Designing a nanobody against photoactive yellow protein

The target is a bacterial photoactive yellow protein. The site combines helices, strands and loops, with charged side chains lying beside small hydrophobic patches. The structures and the effects on binding described here are all computational predictions, not experimental measurements.

Target sequence: MKLNGPLPFADPALGARLPAVSAGTLDELDYGVVEMDSAGVVLRYNRTESNFSGLNAEQVVGRHFFRDVAPCSNNRRVAQRYEQSALDETIDYVFSLRMKPTPVTLRMLKLATAPTMYLLVQWP

Starting nanobody: QVQLQESGGGLVQAGGSLRLSCAASGSIGSIVAMGWYRQAPGKQREFVAISTRSGTYYAGSVKGRFTISRDNAKNTVYLQMNSLEPEDTAVYYCNVRGYYDDYWGQGTQVTVSA

Here is the predicted structure of the unmutated complex.
């Protein structure tokens, strides 16, 4: 894998690269990053996601993402996909987090060998 | 800002043990996670272990052999490394995470001889 190279939203190796990425680098991405443990509890929440969602990391980290932070995603299209042992799926979706419904692209990532899983959000 | 003091690295024979320590000091705000990463020669830095408020998490290659623990009163994280193998040879980096930022240590060398 490339060391400190660019992290495009569609990078096929992104799920393997993200765990070692610094907070500063995550904050420079033009897409939102939500890192969760296997139970869905938020571990990291980058600046891009915070800016678009209107939620600060202090309000989000340590809370269950699908149940408590973004219940609009607690459904078969998003939350249930993480029940698989591995996951790399991209969908068009409408987020309704504290704002008007907003069309986004979601990329859902879970590697069978990794301790964490990701929801990546490409905002318009 | 935050200063990290790493210790505990060194040279050890295969099958041996080492305990790494990393103490965080300075203008410490809310620490949400502390962990360890490593970088072997010619390879990318890789995740080893992390301790968060929700639990502890390990890379598959070290699970069962390494144990992360924290002393929150001292803002210190430990990595107990047992059953060391030559493939564990790397520079080990402490990582401390806040809500908005993270901090990295300068690294401590661990060398495991056959």
């Amino acid at each position: 894998m490339k060391l400190n190279g660019p992290l495009p939203f569609a990078d096929p190796a992104l799920g393997a690269r993200l765990p070692a990425v610094s907070a500063g680098t995550l904050d420079e991405l033009d897409y939102g990053v939500v890192e969760m443990d296997s139970a869905g509890v938020v571990l990291r929440y980058n600046r891009t996601e915070s800016n678009f969602s209107g939620l600060n990391a202090e309000q989000v980290v340590g809370r269950h993402f699908f149940r408590d932070v973004a219940p609009c995603s607690n459904n078969r299209r998003v939350a249930q996909r993480y029940e698989q042992s591995a996951l790399d799926e991209t969908i068009d979706y409408v987020f309704s987090l504290r704002m008007k419904p907003t069309p986004v692209t979601l990329r859902m990532l879970k590697l069978a060998t990794a301790p964490t899983m990701y929801l990546l959000v490409q905002w318009p | 800002q935050v200063q990290l003091q790493e210790s505990g690295g060194g040279l050890v024979q295969a099958g041996g043990s080492l305990r790494l320590s990393c103490a965080a000091s300075g203008s410490i705000g809310s620490i949400v996670a502390m962990g360890w990463y490593r970088q072997a020669p010619g390879k990318q830095r890789e995740f080893v272990a992390i301790s968060t408020r929700s639990g502890t998490y390990y890379a598959g290659s070290v699970k069962g052999r390494f144990t992360i623990s924290r002393d929150n009163a001292k803002n210190t994280v430990y990595l107990q490394m047992n059953s060391l193998e030559p493939e564990d040879t790397a520079v080990y980096y402490c990582n401390v995470r806040g809500y908005y930022d993270d901090y990295w240590g300068q690294g401590t060398q661990v060398t495991v001889s056959a």

Numbering is sequential along each chain, not by an antibody scheme. In the starting model, the binder's CDR3 loop pairs R97 with target E35, sets D102 against target S22 and A23, and lays Y99 and Y100 over target A57 and E58. CDR2 meets target D37, L43 and P115, while the framework reaches target L3, P19, A20 and P115. Each candidate is made from, and compared with, the best design so far, called the parent.

The first candidate, D102->N in CDR3, ranks worse. The aspartate lies against target S22 and A23 and hydrogen-bonds to the A23 backbone; with asparagine, the binder cannot be placed reliably. The two side chains are similar in shape, so the negative charge probably matters. The starting design remains the parent.

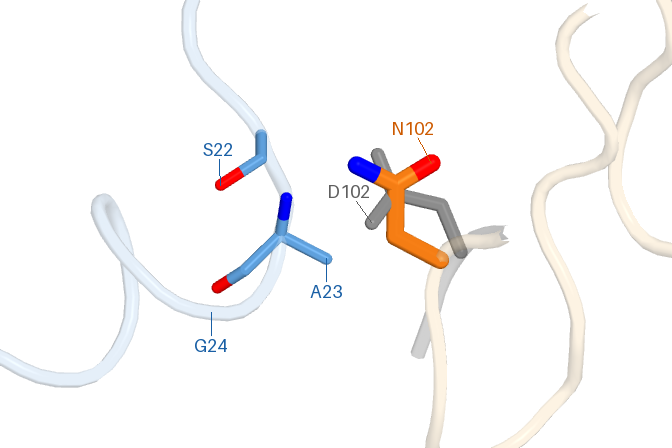
D102->N is overlaid on the parent's pose, with the old side chain gray, the new one orange, and target S22, A23 and G24 blue. Throughout, dashed lines are the polar contacts of just the one model drawn; some don't hold up in repeat predictions, and the text doesn't count them.

Y57->M in CDR2 gives a better predicted binder and becomes the parent. Tyrosine hydrogen-bonds to target D37 and rests against both D37 and P115. Methionine gives up the hydrogen bond but keeps that packing and also reaches target L43. A flexible, nonpolar chain may fit this partly hydrophobic surface better than a rigid ring.

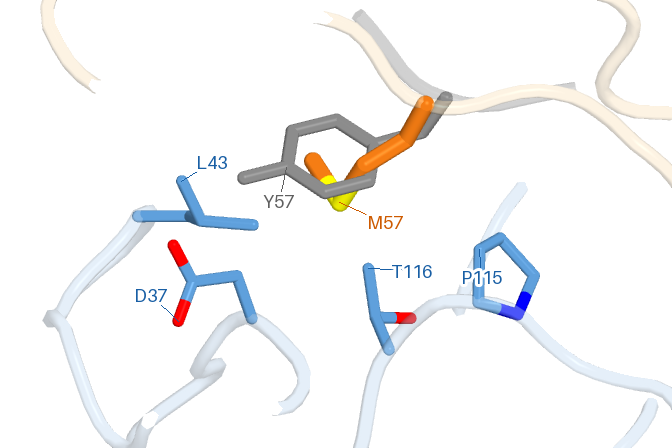
Y57->M is shown with target D37, L43, P115 and T116.

At the neighboring position, Y58->V is disfavored by the calculation and is set aside. The tyrosine only grazes target P115, and valine makes no lasting contact. Elsewhere, binder V32 gains target V61, but binder Y37 loses its hold on target P19 and A20, and binder M57 leaves target L43. The cost therefore seems indirect, arising from how the nanobody sits.

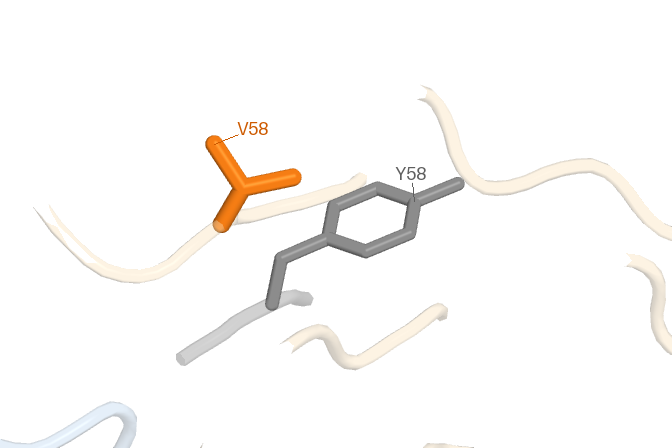
Y58->V is shown with no target residue near enough to draw.

The candidate M57->W ranks far worse. Tryptophan still lies against target D37 and P115, but touches S38 in place of L43. Binder Y99 also loses target A57, while binder V32 gains target V61. The bulky ring may be unable to follow the surface as methionine does, and M57 stays.

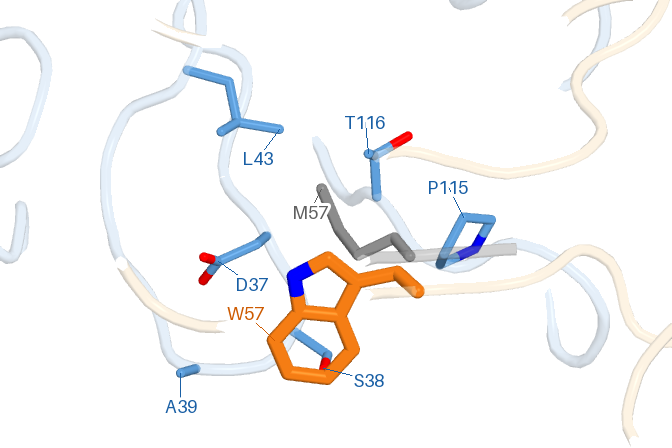
M57->W is shown among target D37, S38, L43 and P115.

The double change S54->R/R97->Y is far inferior by the score. In the parent, binder S54 hydrogen-bonds to target D37, and binder R97 forms a salt bridge with target E35 while lying against the like-charged target R44. The candidate has no dependable binding arrangement. Either crowding at position 54 or loss of charge at 97 could be responsible, and this pair cannot separate them.

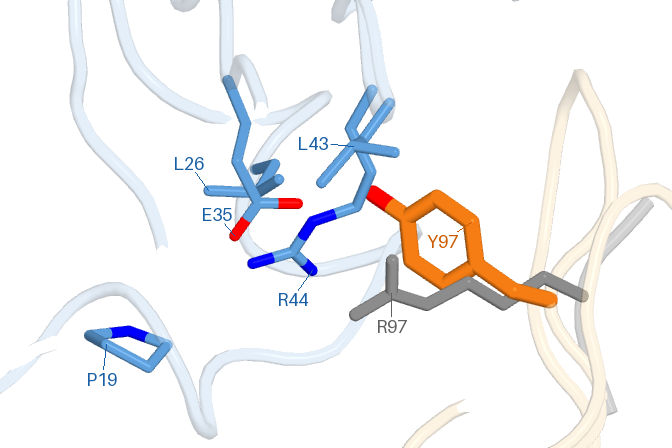
R97->Y is overlaid on the parent's pose near target P19, E35, L43 and R44.

With Y99->R/D101->S, both in CDR3, the design ranks far better and becomes the parent. Binder Y99 covers target A57, E58 and V61; arginine keeps the E58 contact and hydrogen-bonds to the backbones of E58 and V61. Its positive charge plausibly suits the acidic E58 as well. Binder position 101 only brushes target A23, before and after.

The whole nanobody also shifts. Its V32 and A33 settle onto target L43, with V32 reaching target V61 too, and its Y100 leaves target A57. Binder M57 moves off target D37 and L43 to lie along T113, A114 and P115, and binder D102 now forms a salt bridge with target R44. The arginine has the more visible role, but neither change is tested alone, so the gain belongs to the pair.

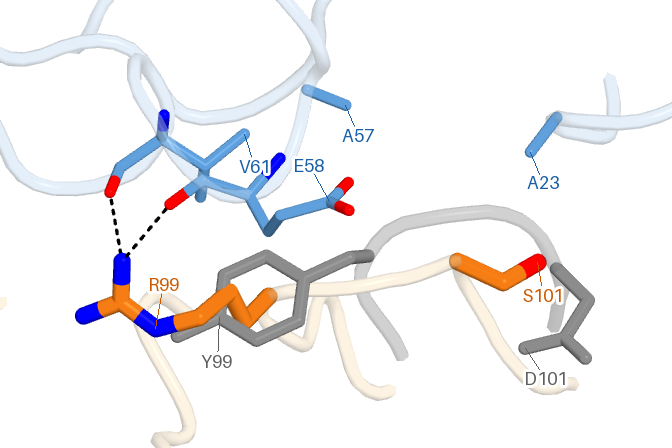
Y99->R/D101->S is shown with target A23, A57, E58 and V61.

R97->I/D102->G is expected to hurt binding greatly. In the new parent, binder R97 hydrogen-bonds to the backbone of target P19, pairs with E35 and lies against L43 and R44. Binder D102 pairs with that same target R44 and holds the A23 backbone. The changes remove both charges, and the model finds no convincing placement, which suggests that one or both of these residues anchor CDR3.

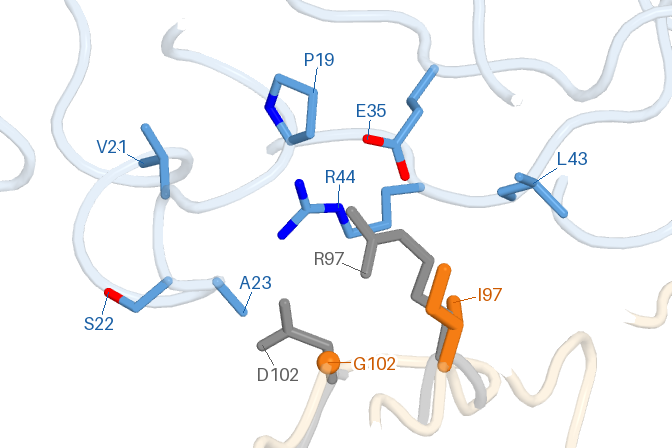
R97->I/D102->G is shown with target P19, S22, A23, E35, L43 and R44.

The calculation strongly disfavors R97->G/R99->G. Binder R97 engages the region around target E35, and binder R99 the backbones of target E58 and V61. Glycine has no side chain to replace either and may also loosen the loop. The binder's position becomes uncertain, though the share due to each change is unknown.

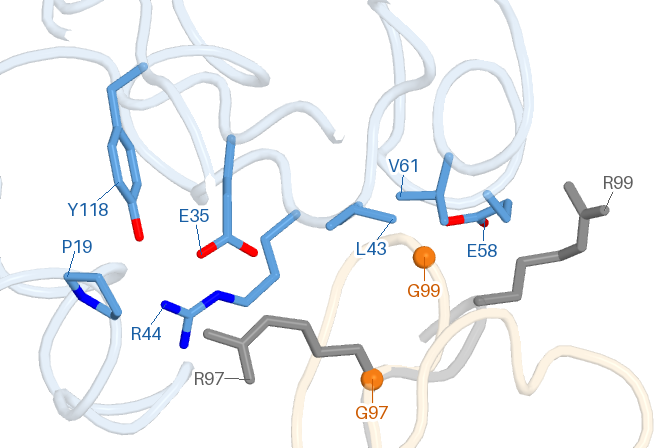
R97->G/R99->G is overlaid on the parent's pose beside target P19, E35, R44, E58 and V61.

T52->Y/R97->H makes a much poorer predicted binder, with no reliable modelled complex. Binder T52 in CDR2 hydrogen-bonds to target D37 and fits against L43, where tyrosine may be too large. Histidine is shorter than arginine and mostly neutral, so it is unlikely to preserve the salt bridge to target E35. Either change could account for the result.

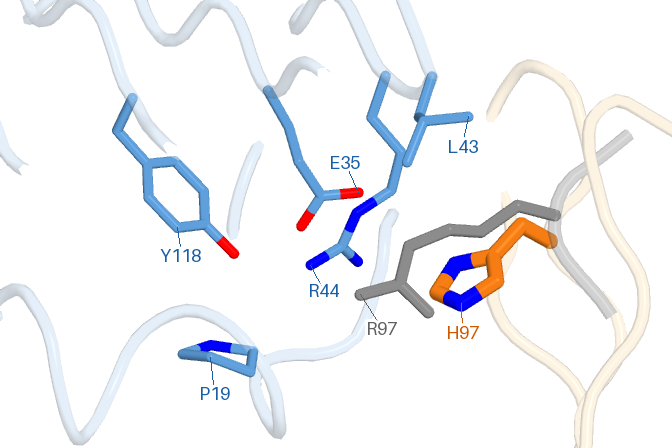
R97->H is shown with target P19, E35, L43, R44 and Y118.

M57->Y, which restores the starting residue, ranks far worse. Methionine runs along target T113, A114 and P115. Tyrosine keeps only P115 of these and turns to hydrogen-bond with target S38. Binder A33 also loses target L43, and binder R97 packs less closely on target E35. As with tryptophan, an aromatic ring seems to fit poorly here, and the added hydrogen bond does not compensate.

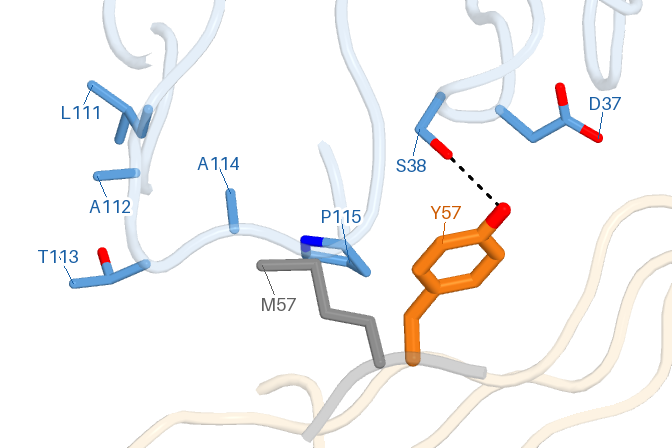
M57->Y is shown with target D37, S38, T113, A114 and P115.

The single change D102->S is far inferior by the score. Aspartate contacts target S22 and A23 and pairs with R44, whereas serine leaves the binder without a trustworthy placement. Serine can form hydrogen bonds, but it is shorter and uncharged. One reasonable inference is that the aspartate also offsets the repulsion between target R44 and the nearby binder R97.

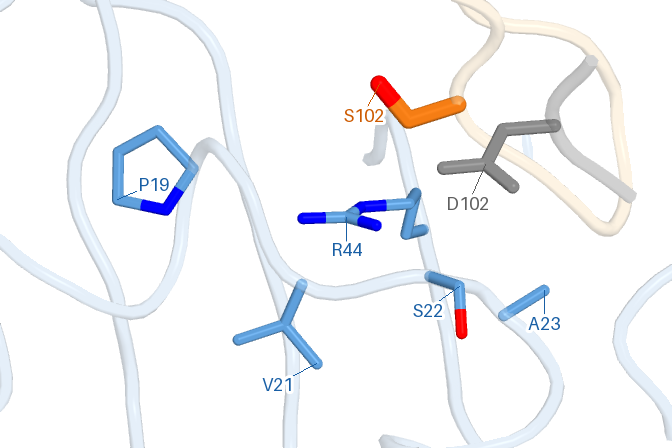
D102->S is shown with target P19, V21, S22, A23 and R44.

R97->Y, now made alone, is strongly disfavored by the calculation. Tyrosine could in principle pack near target L43, but it cannot reproduce arginine's salt bridge to target E35, and no well-defined complex emerges. In this parent, replacing R97 is enough to undo the predicted interface without any second change.

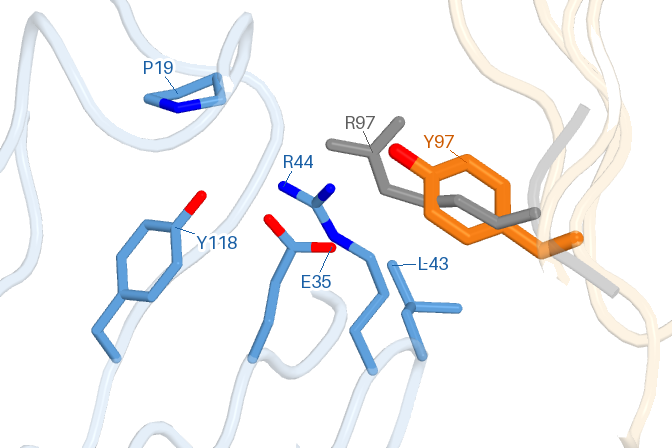
R97->Y is shown beside target P19, E35, L43, R44 and Y118.

The candidate R97->P ranks far worse, and its position on the target is unresolved. Proline offers neither a charge for target E35 nor a hydrogen-bond donor for the backbone of target P19, and it may distort CDR3. Every replacement tried at this position lacks arginine's long, positively charged side chain, which is the simplest shared explanation.

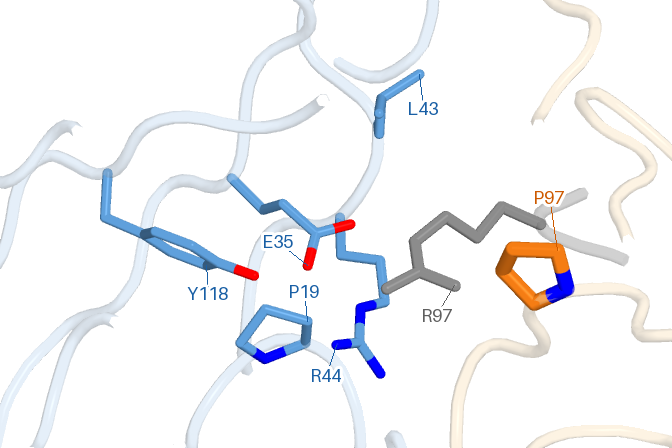
R97->P is shown with target P19, E35, L43, R44 and Y118.

In CDR2, S54->L is expected to hurt binding severely. The serine hydroxyl hydrogen-bonds to target D37. Leucine would put a larger, nonpolar group beside that carboxylate, and the binder can no longer be placed with confidence. The position appears to call for a small polar residue, a reading consistent with the earlier pair containing S54->R.

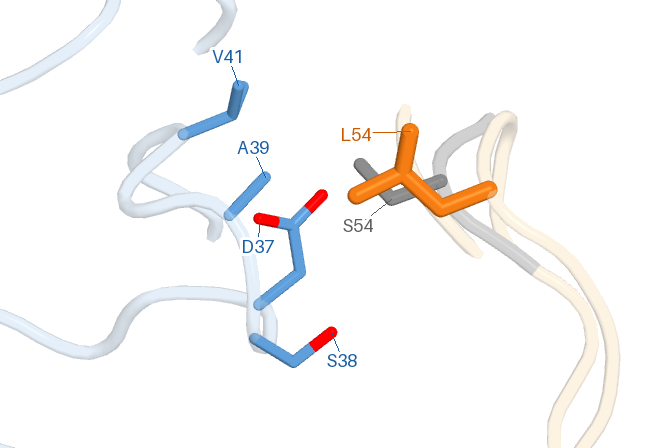
S54->L is shown with target D37, S38, A39 and V41.

A33->G in CDR1 yields a much poorer predicted binder. Alanine's methyl group rests on target L43, while glycine makes no stable contact. Packing is also lost between binder I50 and target P115, binder M57 and target T113, and binder R97 and target E35. This small side chain may help seat a much wider surface, directly or by steadying the backbone.

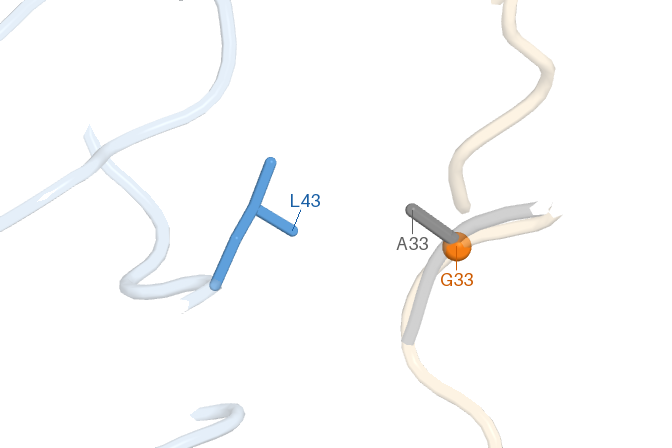
A33->G is shown next to target L43.

G98->L in CDR3 ranks far worse. Glycine only skims target L43 and V61, yet the leucine candidate has no credible bound arrangement. Lost contacts do not explain this. There may be too little room for a side chain, or the loop may need glycine's backbone freedom to position the flanking arginines.

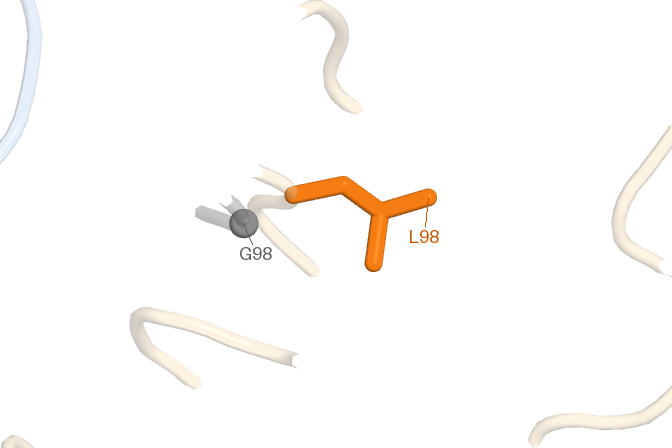
G98->L is shown with no target residue close enough to include.

Y58->V, tried again on the parent carrying M57, R99 and S101, ranks better and is kept. Neither tyrosine nor valine makes a lasting target contact here, and binder T52 loses its hydrogen bond to target D37, so the contacts do not explain the gain. The same change is disfavored before the nanobody shifts, showing that an outcome can depend on the parent in which it is tested.

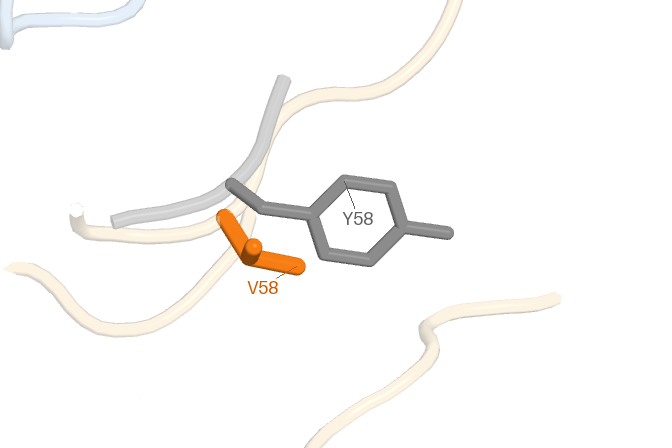
Y58->V is shown in this parent, with no target residue near enough to draw.

The best design overall carries Y57->M/Y58->V/Y99->R/D101->S. It ranks far better than the starting nanobody, and its interface is predicted with confidence.

Final sequence: QVQLQESGGGLVQAGGSLRLSCAASGSIGSIVAMGWYRQAPGKQREFVAISTRSGTMVAGSVKGRFTISRDNAKNTVYLQMNSLEPEDTAVYYCNVRGRYSDYWGQGTQVTVSA

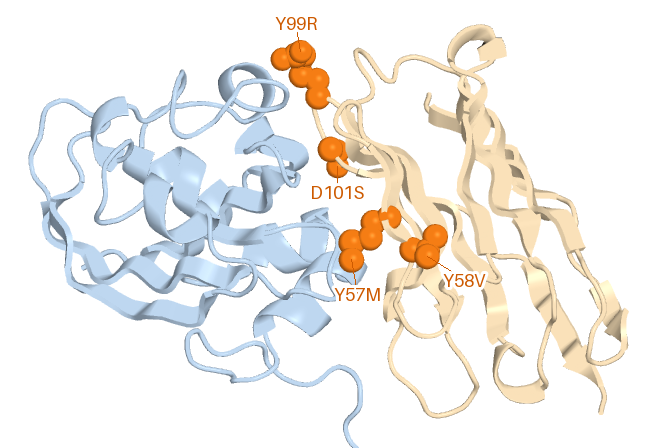
The final complex is shown with the target pale blue, the binder pale orange, and the side chains that differ from the start as orange spheres.

For this target, the predictions favor a CDR3 with complementary charges: arginine at binder position 97 for target E35 and the P19 backbone, and aspartate at 102 for target R44 and the A23 backbone. They also favor glycine at binder position 98 and, as a pair, serine at 101 with arginine at 99, which reaches target E58. Around this core, the preferred binder residues are alanine at 33 on target L43, serine at 54 beside target D37, and flexible methionine at 57 along target T113 to P115. The binder's framework adds support, with Y37, R45 and W104 around target A20 and F47 on target P115.

The calculations argue against removing the charge at binder position 97 or 102, placing an aromatic ring at 57, adding bulk at 54 or 98, and trimming 33 to glycine. Valine at binder position 58 is favored only once R99 and S101 are in place.